Biochemist: The target is the FAD assembly factor SdhE, from Pseudomonadota.

Target sequence: MTENGTPLASETQTPEKAESLENRRKRLRFRSWHRGTREMDLLMGSFADAHVGGFDHAMLDRFEALLELGDPDLYDWMSGREPVPAEHDNDVMRLLTAFRYTPRQGS

Starting minibinder sequence: PSEEEILRERVRRMKRDLMIYKGEGLSRDDFIELVEFAVAFIRRKAKGNPELAKELVEEIRALLQ

Structural biologist: Every structure and binding effect we discuss comes from prediction rather than measurement.

Biochemist: The first variant combines E24L and D30E. Binder E24 forms a salt bridge with target K26, while D30 lies against target N23 and R27, with a hydrogen bond to the first and a salt bridge to the second. Where does its predicted binding stand relative to the start?

Structural biologist: Far behind. No reliable bound arrangement emerges, so there are no new contacts to interpret. Losing the charge pair with target K26 may matter, but either substitution could be responsible.

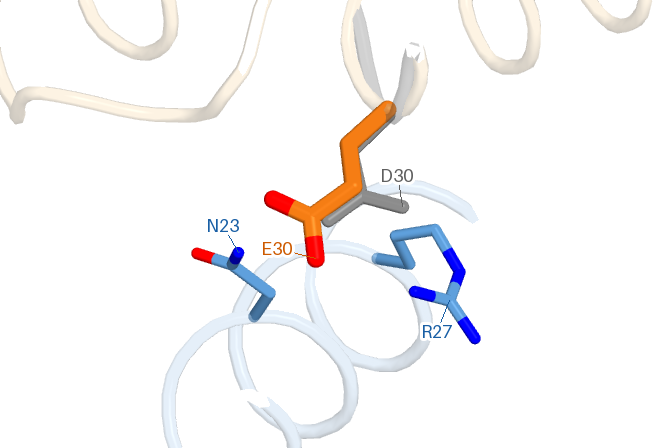
D30E, overlaid on the earlier pose near target N23 and R27, with the old side chain gray, the new one orange and target residues blue. These views use one predicted model apiece and draw its polar contacts as dashes; the description keeps to bonds found in a majority of the models.

Biochemist: F37, on the binder's second helix, rests against target F30 and R31. Does F37L reduce the predicted affinity?

Structural biologist: Yes, it reduces it, and the binder can't be placed with confidence. Leucine may cover that patch less well than a broad aromatic ring.

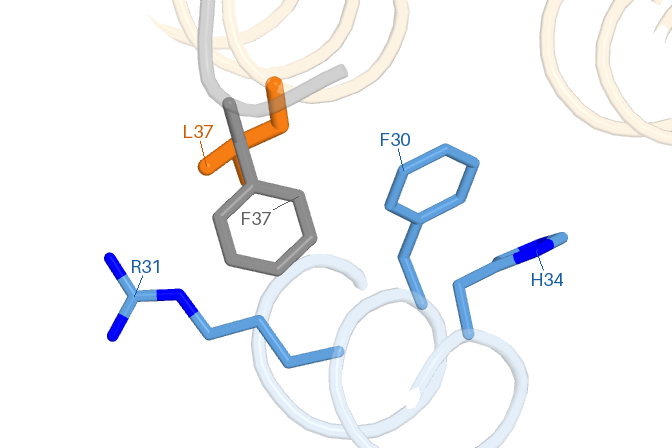
F37L beside target F30, R31 and H34.

Biochemist: On the binder's first helix, D17 and L18 both touch target F30, and D17 hydrogen-bonds to target H34. Would a variant with D17Y and L18S be expected to bind less well than the start?

Structural biologist: Yes, far less well. Its position on the target is uncertain. A bulky tyrosine could disrupt the hydrogen bond, and serine offers less hydrophobic surface, but their effects can't be separated here.

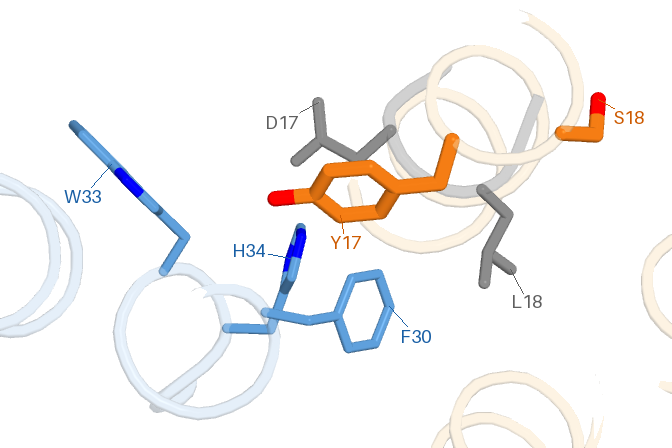
D17Y and L18S, overlaid on the earlier pose near target F30, W33 and H34.

Biochemist: Next come K15M and F37Y. Binder K15, in the first helix, has no consistent target contact, and F37 meets target F30 and R31. Where does this variant stand in predicted binding?

Structural biologist: Ahead of the start, so it becomes the running best. Y37 keeps the ring's contacts and adds a hydrogen bond to the backbone of target H34, while M15 finds no regular partner. That suggests the tyrosine hydroxyl helps, though neither substitution is tested alone.

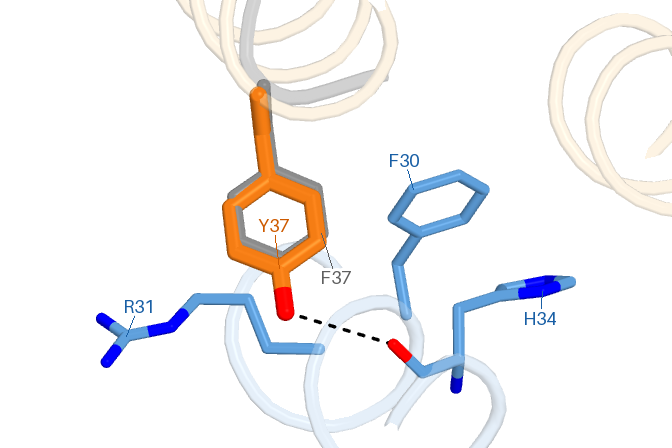
F37Y with target F30, R31 and H34.

Biochemist: R13, in the binder's first helix, makes a salt bridge with target D41. Does R13M lower the computed affinity?

Structural biologist: Yes, it lowers it. Methionine only grazes target H34 and has no charge to offer D41, which probably explains the loss.

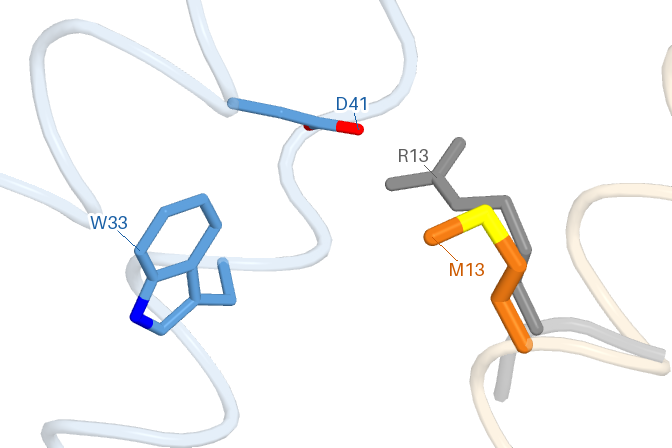
R13M near target W33 and D41.

Biochemist: D17S changes only the binder aspartate that touches target F30 and hydrogen-bonds to H34. Would it be predicted to bind less well than the running best?

Structural biologist: Yes, much less well. Serine still touches target F30, but the bond to H34 disappears. The aspartate's reach or charge seems important for engaging that histidine.

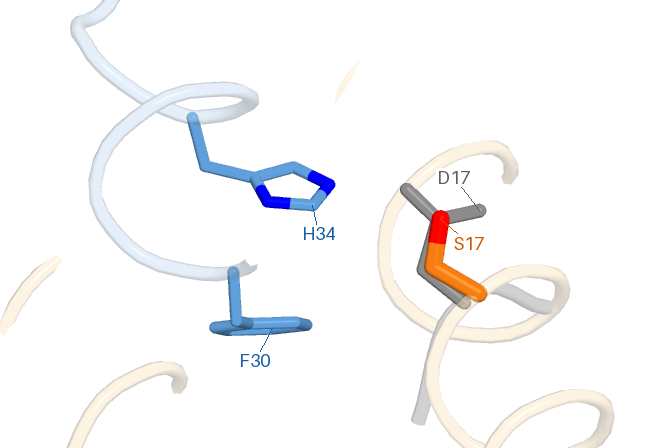
D17S beside target F30 and H34.

Biochemist: D30S replaces the binder's second-helix aspartate that bonds to target N23 and pairs with R27. How does its modelled binding compare with the running best?

Structural biologist: It comes out ahead and is carried forward. The salt bridge goes, but S30 hydrogen-bonds to target E19, the backbone of binder S27 bonds to target N23, and binder K45 meets target G36. A smaller, neutral residue may let the binder settle more favorably.

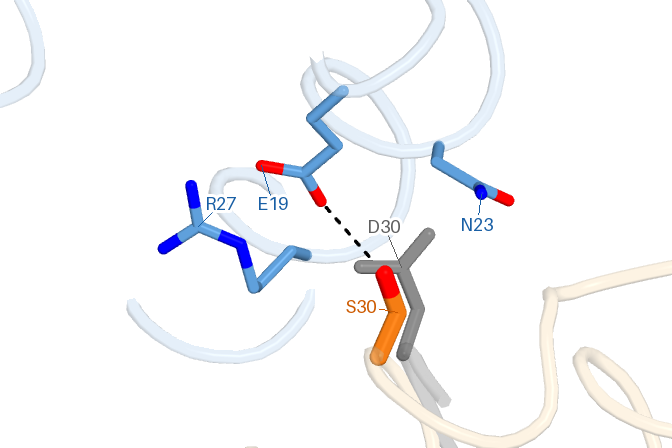
D30S among target E19, N23 and R27.

Biochemist: Binder L18 touches target F30, and Y37 lies against target F30 and R31 while bonding to the H34 backbone. Do L18A and Y37M together reduce the predicted affinity?

Structural biologist: Yes, they do. Both keep their packing partners, but the hydrogen bond from position 37 is gone. Binder R10 also stops resting on target G36, while binder R13 gains contact with target H34. Reduced hydrophobic bulk and the missing hydroxyl could both contribute.

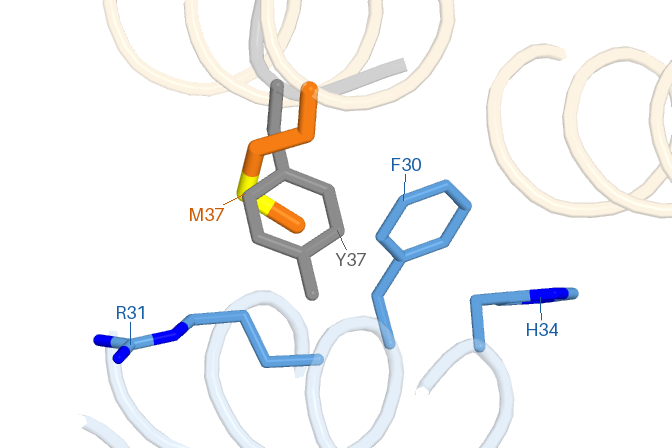
Y37M with target F30, R31 and H34.

Biochemist: M14, on the binder's first helix, sits against target F30 and H34. Would M14N be expected to bind less well?

Structural biologist: Yes, by a wide margin. Asparagine touches the same residues, and binder D17 gains packing against target H34. However, binder Y37 loses its contact with target F30 and its bond to H34, and binder S30 loses its bond to target E19. A short polar amide probably suits those rings poorly, unsettling contacts elsewhere.

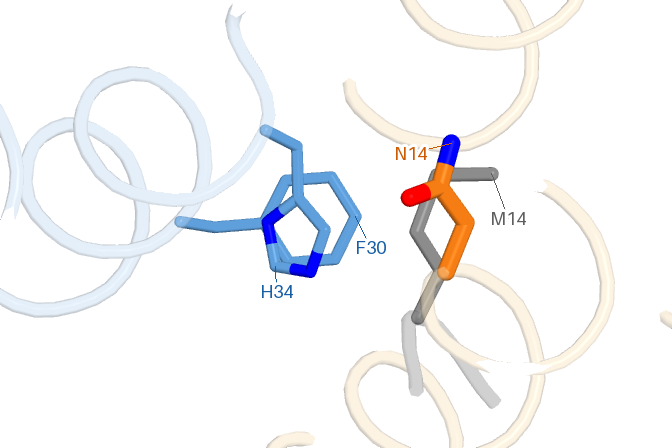
M14N against target F30 and H34.

Biochemist: F41, in the binder's second helix, rests on target G36. Where does F41L stand against the running best in predicted binding?

Structural biologist: Ahead, so it joins K15M, F37Y and D30S. Leucine contacts both target H34 and G36, and binder Y37 now also lies against H34 and bonds to the backbone of target R31. The smaller side chain may fit this target loop more closely.

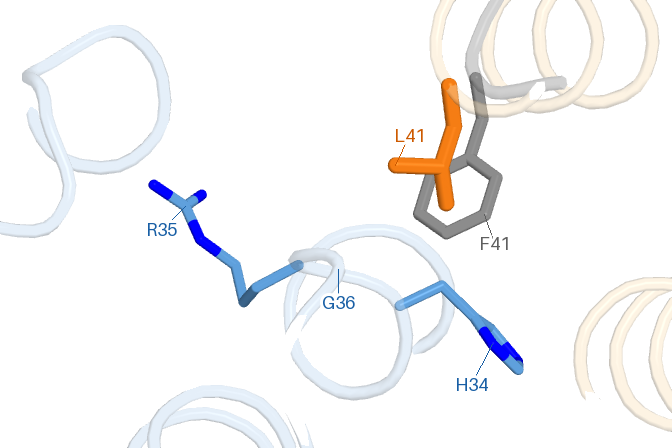
F41L near target H34, R35 and G36.

Biochemist: So binder Y37 touches target F30, R31 and H34, with bonds to the backbone of the last two. Does Y37D reduce the computed affinity?

Structural biologist: Yes, sharply. Aspartate merely brushes target R31, and binder L41 loses contact with target G36. An acid might look attractive beside an arginine, but it apparently can't replace the ring's surface and reach.

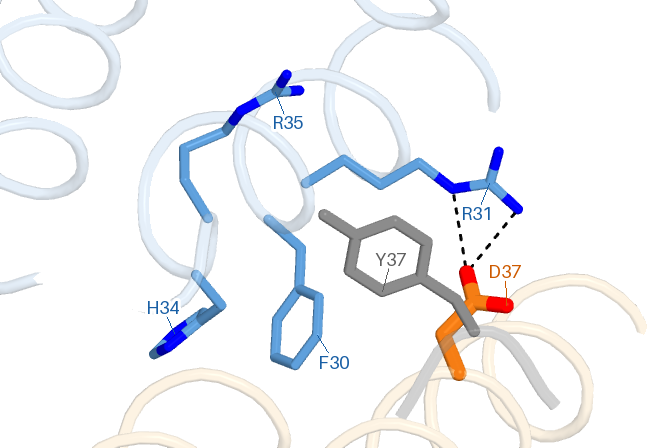
Y37D with target F30, R31, H34 and R35.

Biochemist: Binder S30 now hydrogen-bonds to target E19 and N23 and touches R27. Would the S30T variant be predicted to bind less well?

Structural biologist: No, about as well, and serine stays. Threonine lies against target N23 and R27 without those hydrogen bonds. Binder Y37 loses its bond to target R31, while binder E24 gains a salt bridge with target K26. The gains and losses may roughly cancel.

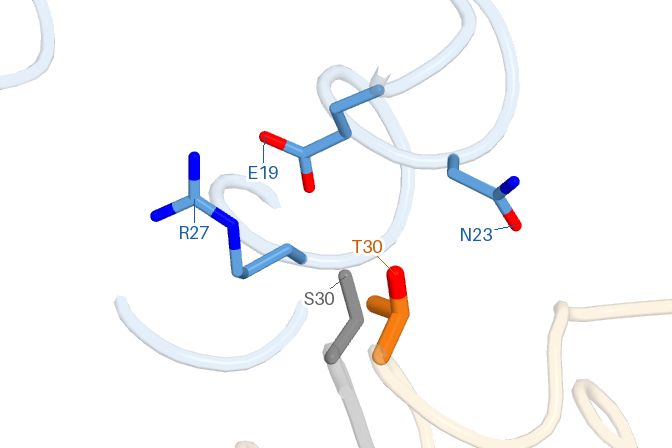
S30T among target E19, N23 and R27.

Biochemist: S30E puts glutamate in place of that same serine, which contacts target E19, N23 and R27. Where does its modelled binding stand?

Structural biologist: Behind the running best. Glutamate lies against target N23 and R27, bonding to one and forming a salt bridge with the other, and binder E24 pairs with target K26. Yet binder S27 loses its hydrogen bonds to N23. As with aspartate, an acid here may keep the binder's loop from seating well.

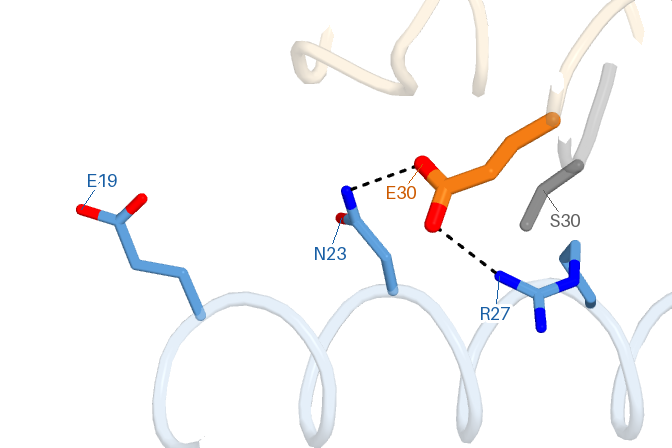
S30E beside target E19, N23 and R27.

Biochemist: Consider Y37E with L41F. Binder Y37 spans target F30, R31 and H34, and L41 meets target H34 and G36. Does the pair reduce the predicted affinity?

Structural biologist: Yes, greatly. E37 hardly reaches target R31, and F41 contacts only G36. Both substitutions probably cost something, since aspartate alone fares badly at 37 and L41F reverses a favorable change.

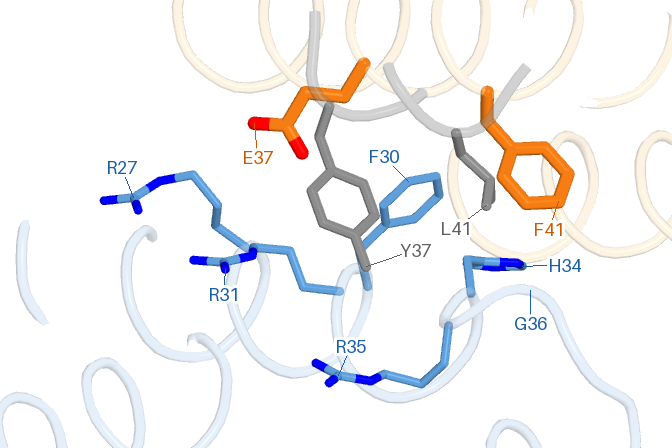
Y37E and L41F with target R27, F30, R31, H34, R35 and G36.

Biochemist: L26, in the loop between the binder's first two helices, leans on target K26. Would L26M be expected to bind less well?

Structural biologist: No, about equally well, so leucine remains. Methionine keeps that contact, and binder E24 switches from packing against target K26 to a salt bridge with it. Binder S30 and the S27 backbone lose their bonds to target N23. Either hydrophobic side chain seems adequate against the lysine's hydrocarbon stem.

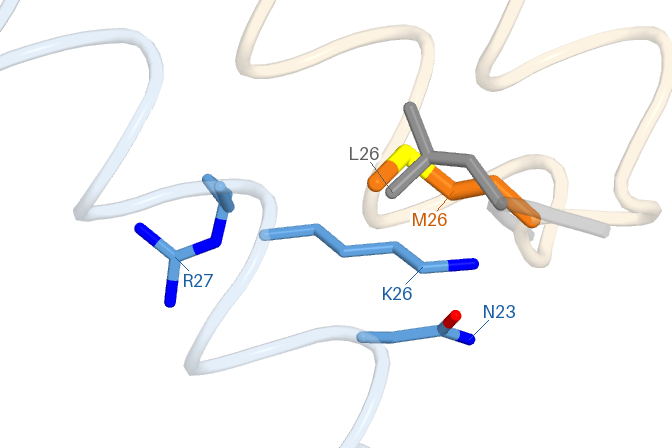
L26M near target N23, K26 and R27.

Biochemist: R10, on the binder's first helix, touches target G36, bonds to its backbone and forms a salt bridge with target D41. Where does R10F stand in predicted binding?

Structural biologist: Behind the running best. Phenylalanine lies against target H34 and G36 but makes neither polar interaction. Binder R13 takes over the pairing with target D41, binder D17 gains packing against H34, and the binder's E24 backbone bonds to target K26, while binder E24, Y37 and L41 lose some packing. Those rearrangements apparently don't compensate for the arginine's charge and hydrogen bonding.

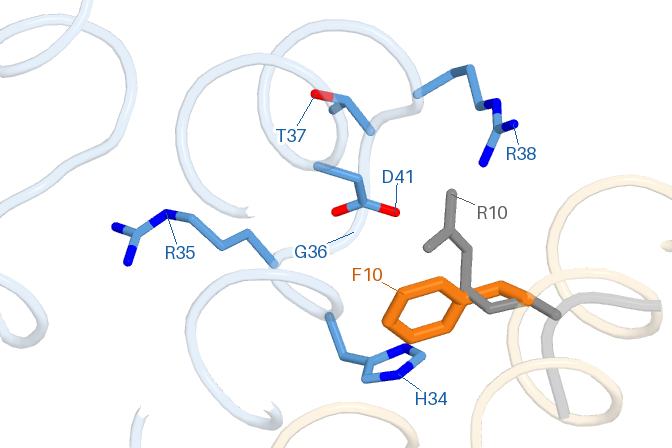
R10F beside target H34, R35, G36, T37, R38 and D41.

Biochemist: Which design is best overall?

Structural biologist: The one carrying K15M, D30S, F37Y and F41L. It is predicted to bind far better than the start, with a confidently modelled interface.

Final sequence: PSEEEILRERVRRMMRDLMIYKGEGLSRDSFIELVEYAVALIRRKAKGNPELAKELVEEIRALLQ

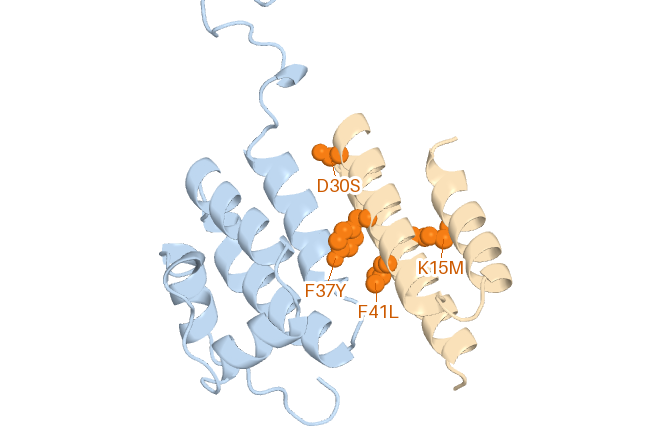
The whole final complex, with the target pale blue, the binder pale orange and side chains that differ from the start as orange spheres.

Biochemist: What does this target want from a binder?

Structural biologist: The predictions favor hydrophobic cover over target F30 and H34, supported by well-placed polar groups. On the binder, that means methionine at 14, aspartate at 17 to bond with the histidine, and tyrosine at 37, whose ring packs while its hydroxyl reaches the target backbone. Binder L18, Y21 and L34 also surround target F30, though none is tested alone. Near target G36 and D41, they favor leucine over phenylalanine at binder position 41, and arginines at 10 and 13. Near target N23 and K26, they favor serine or threonine at binder position 30 and accept leucine or methionine at 26.

They argue against acids at binder positions 30 and 37, even with target arginines nearby. They also disfavor removing the ring at 37, putting a short polar residue at 14, shortening 17 to serine, or trading the arginines at 10 and 13 for hydrophobic side chains.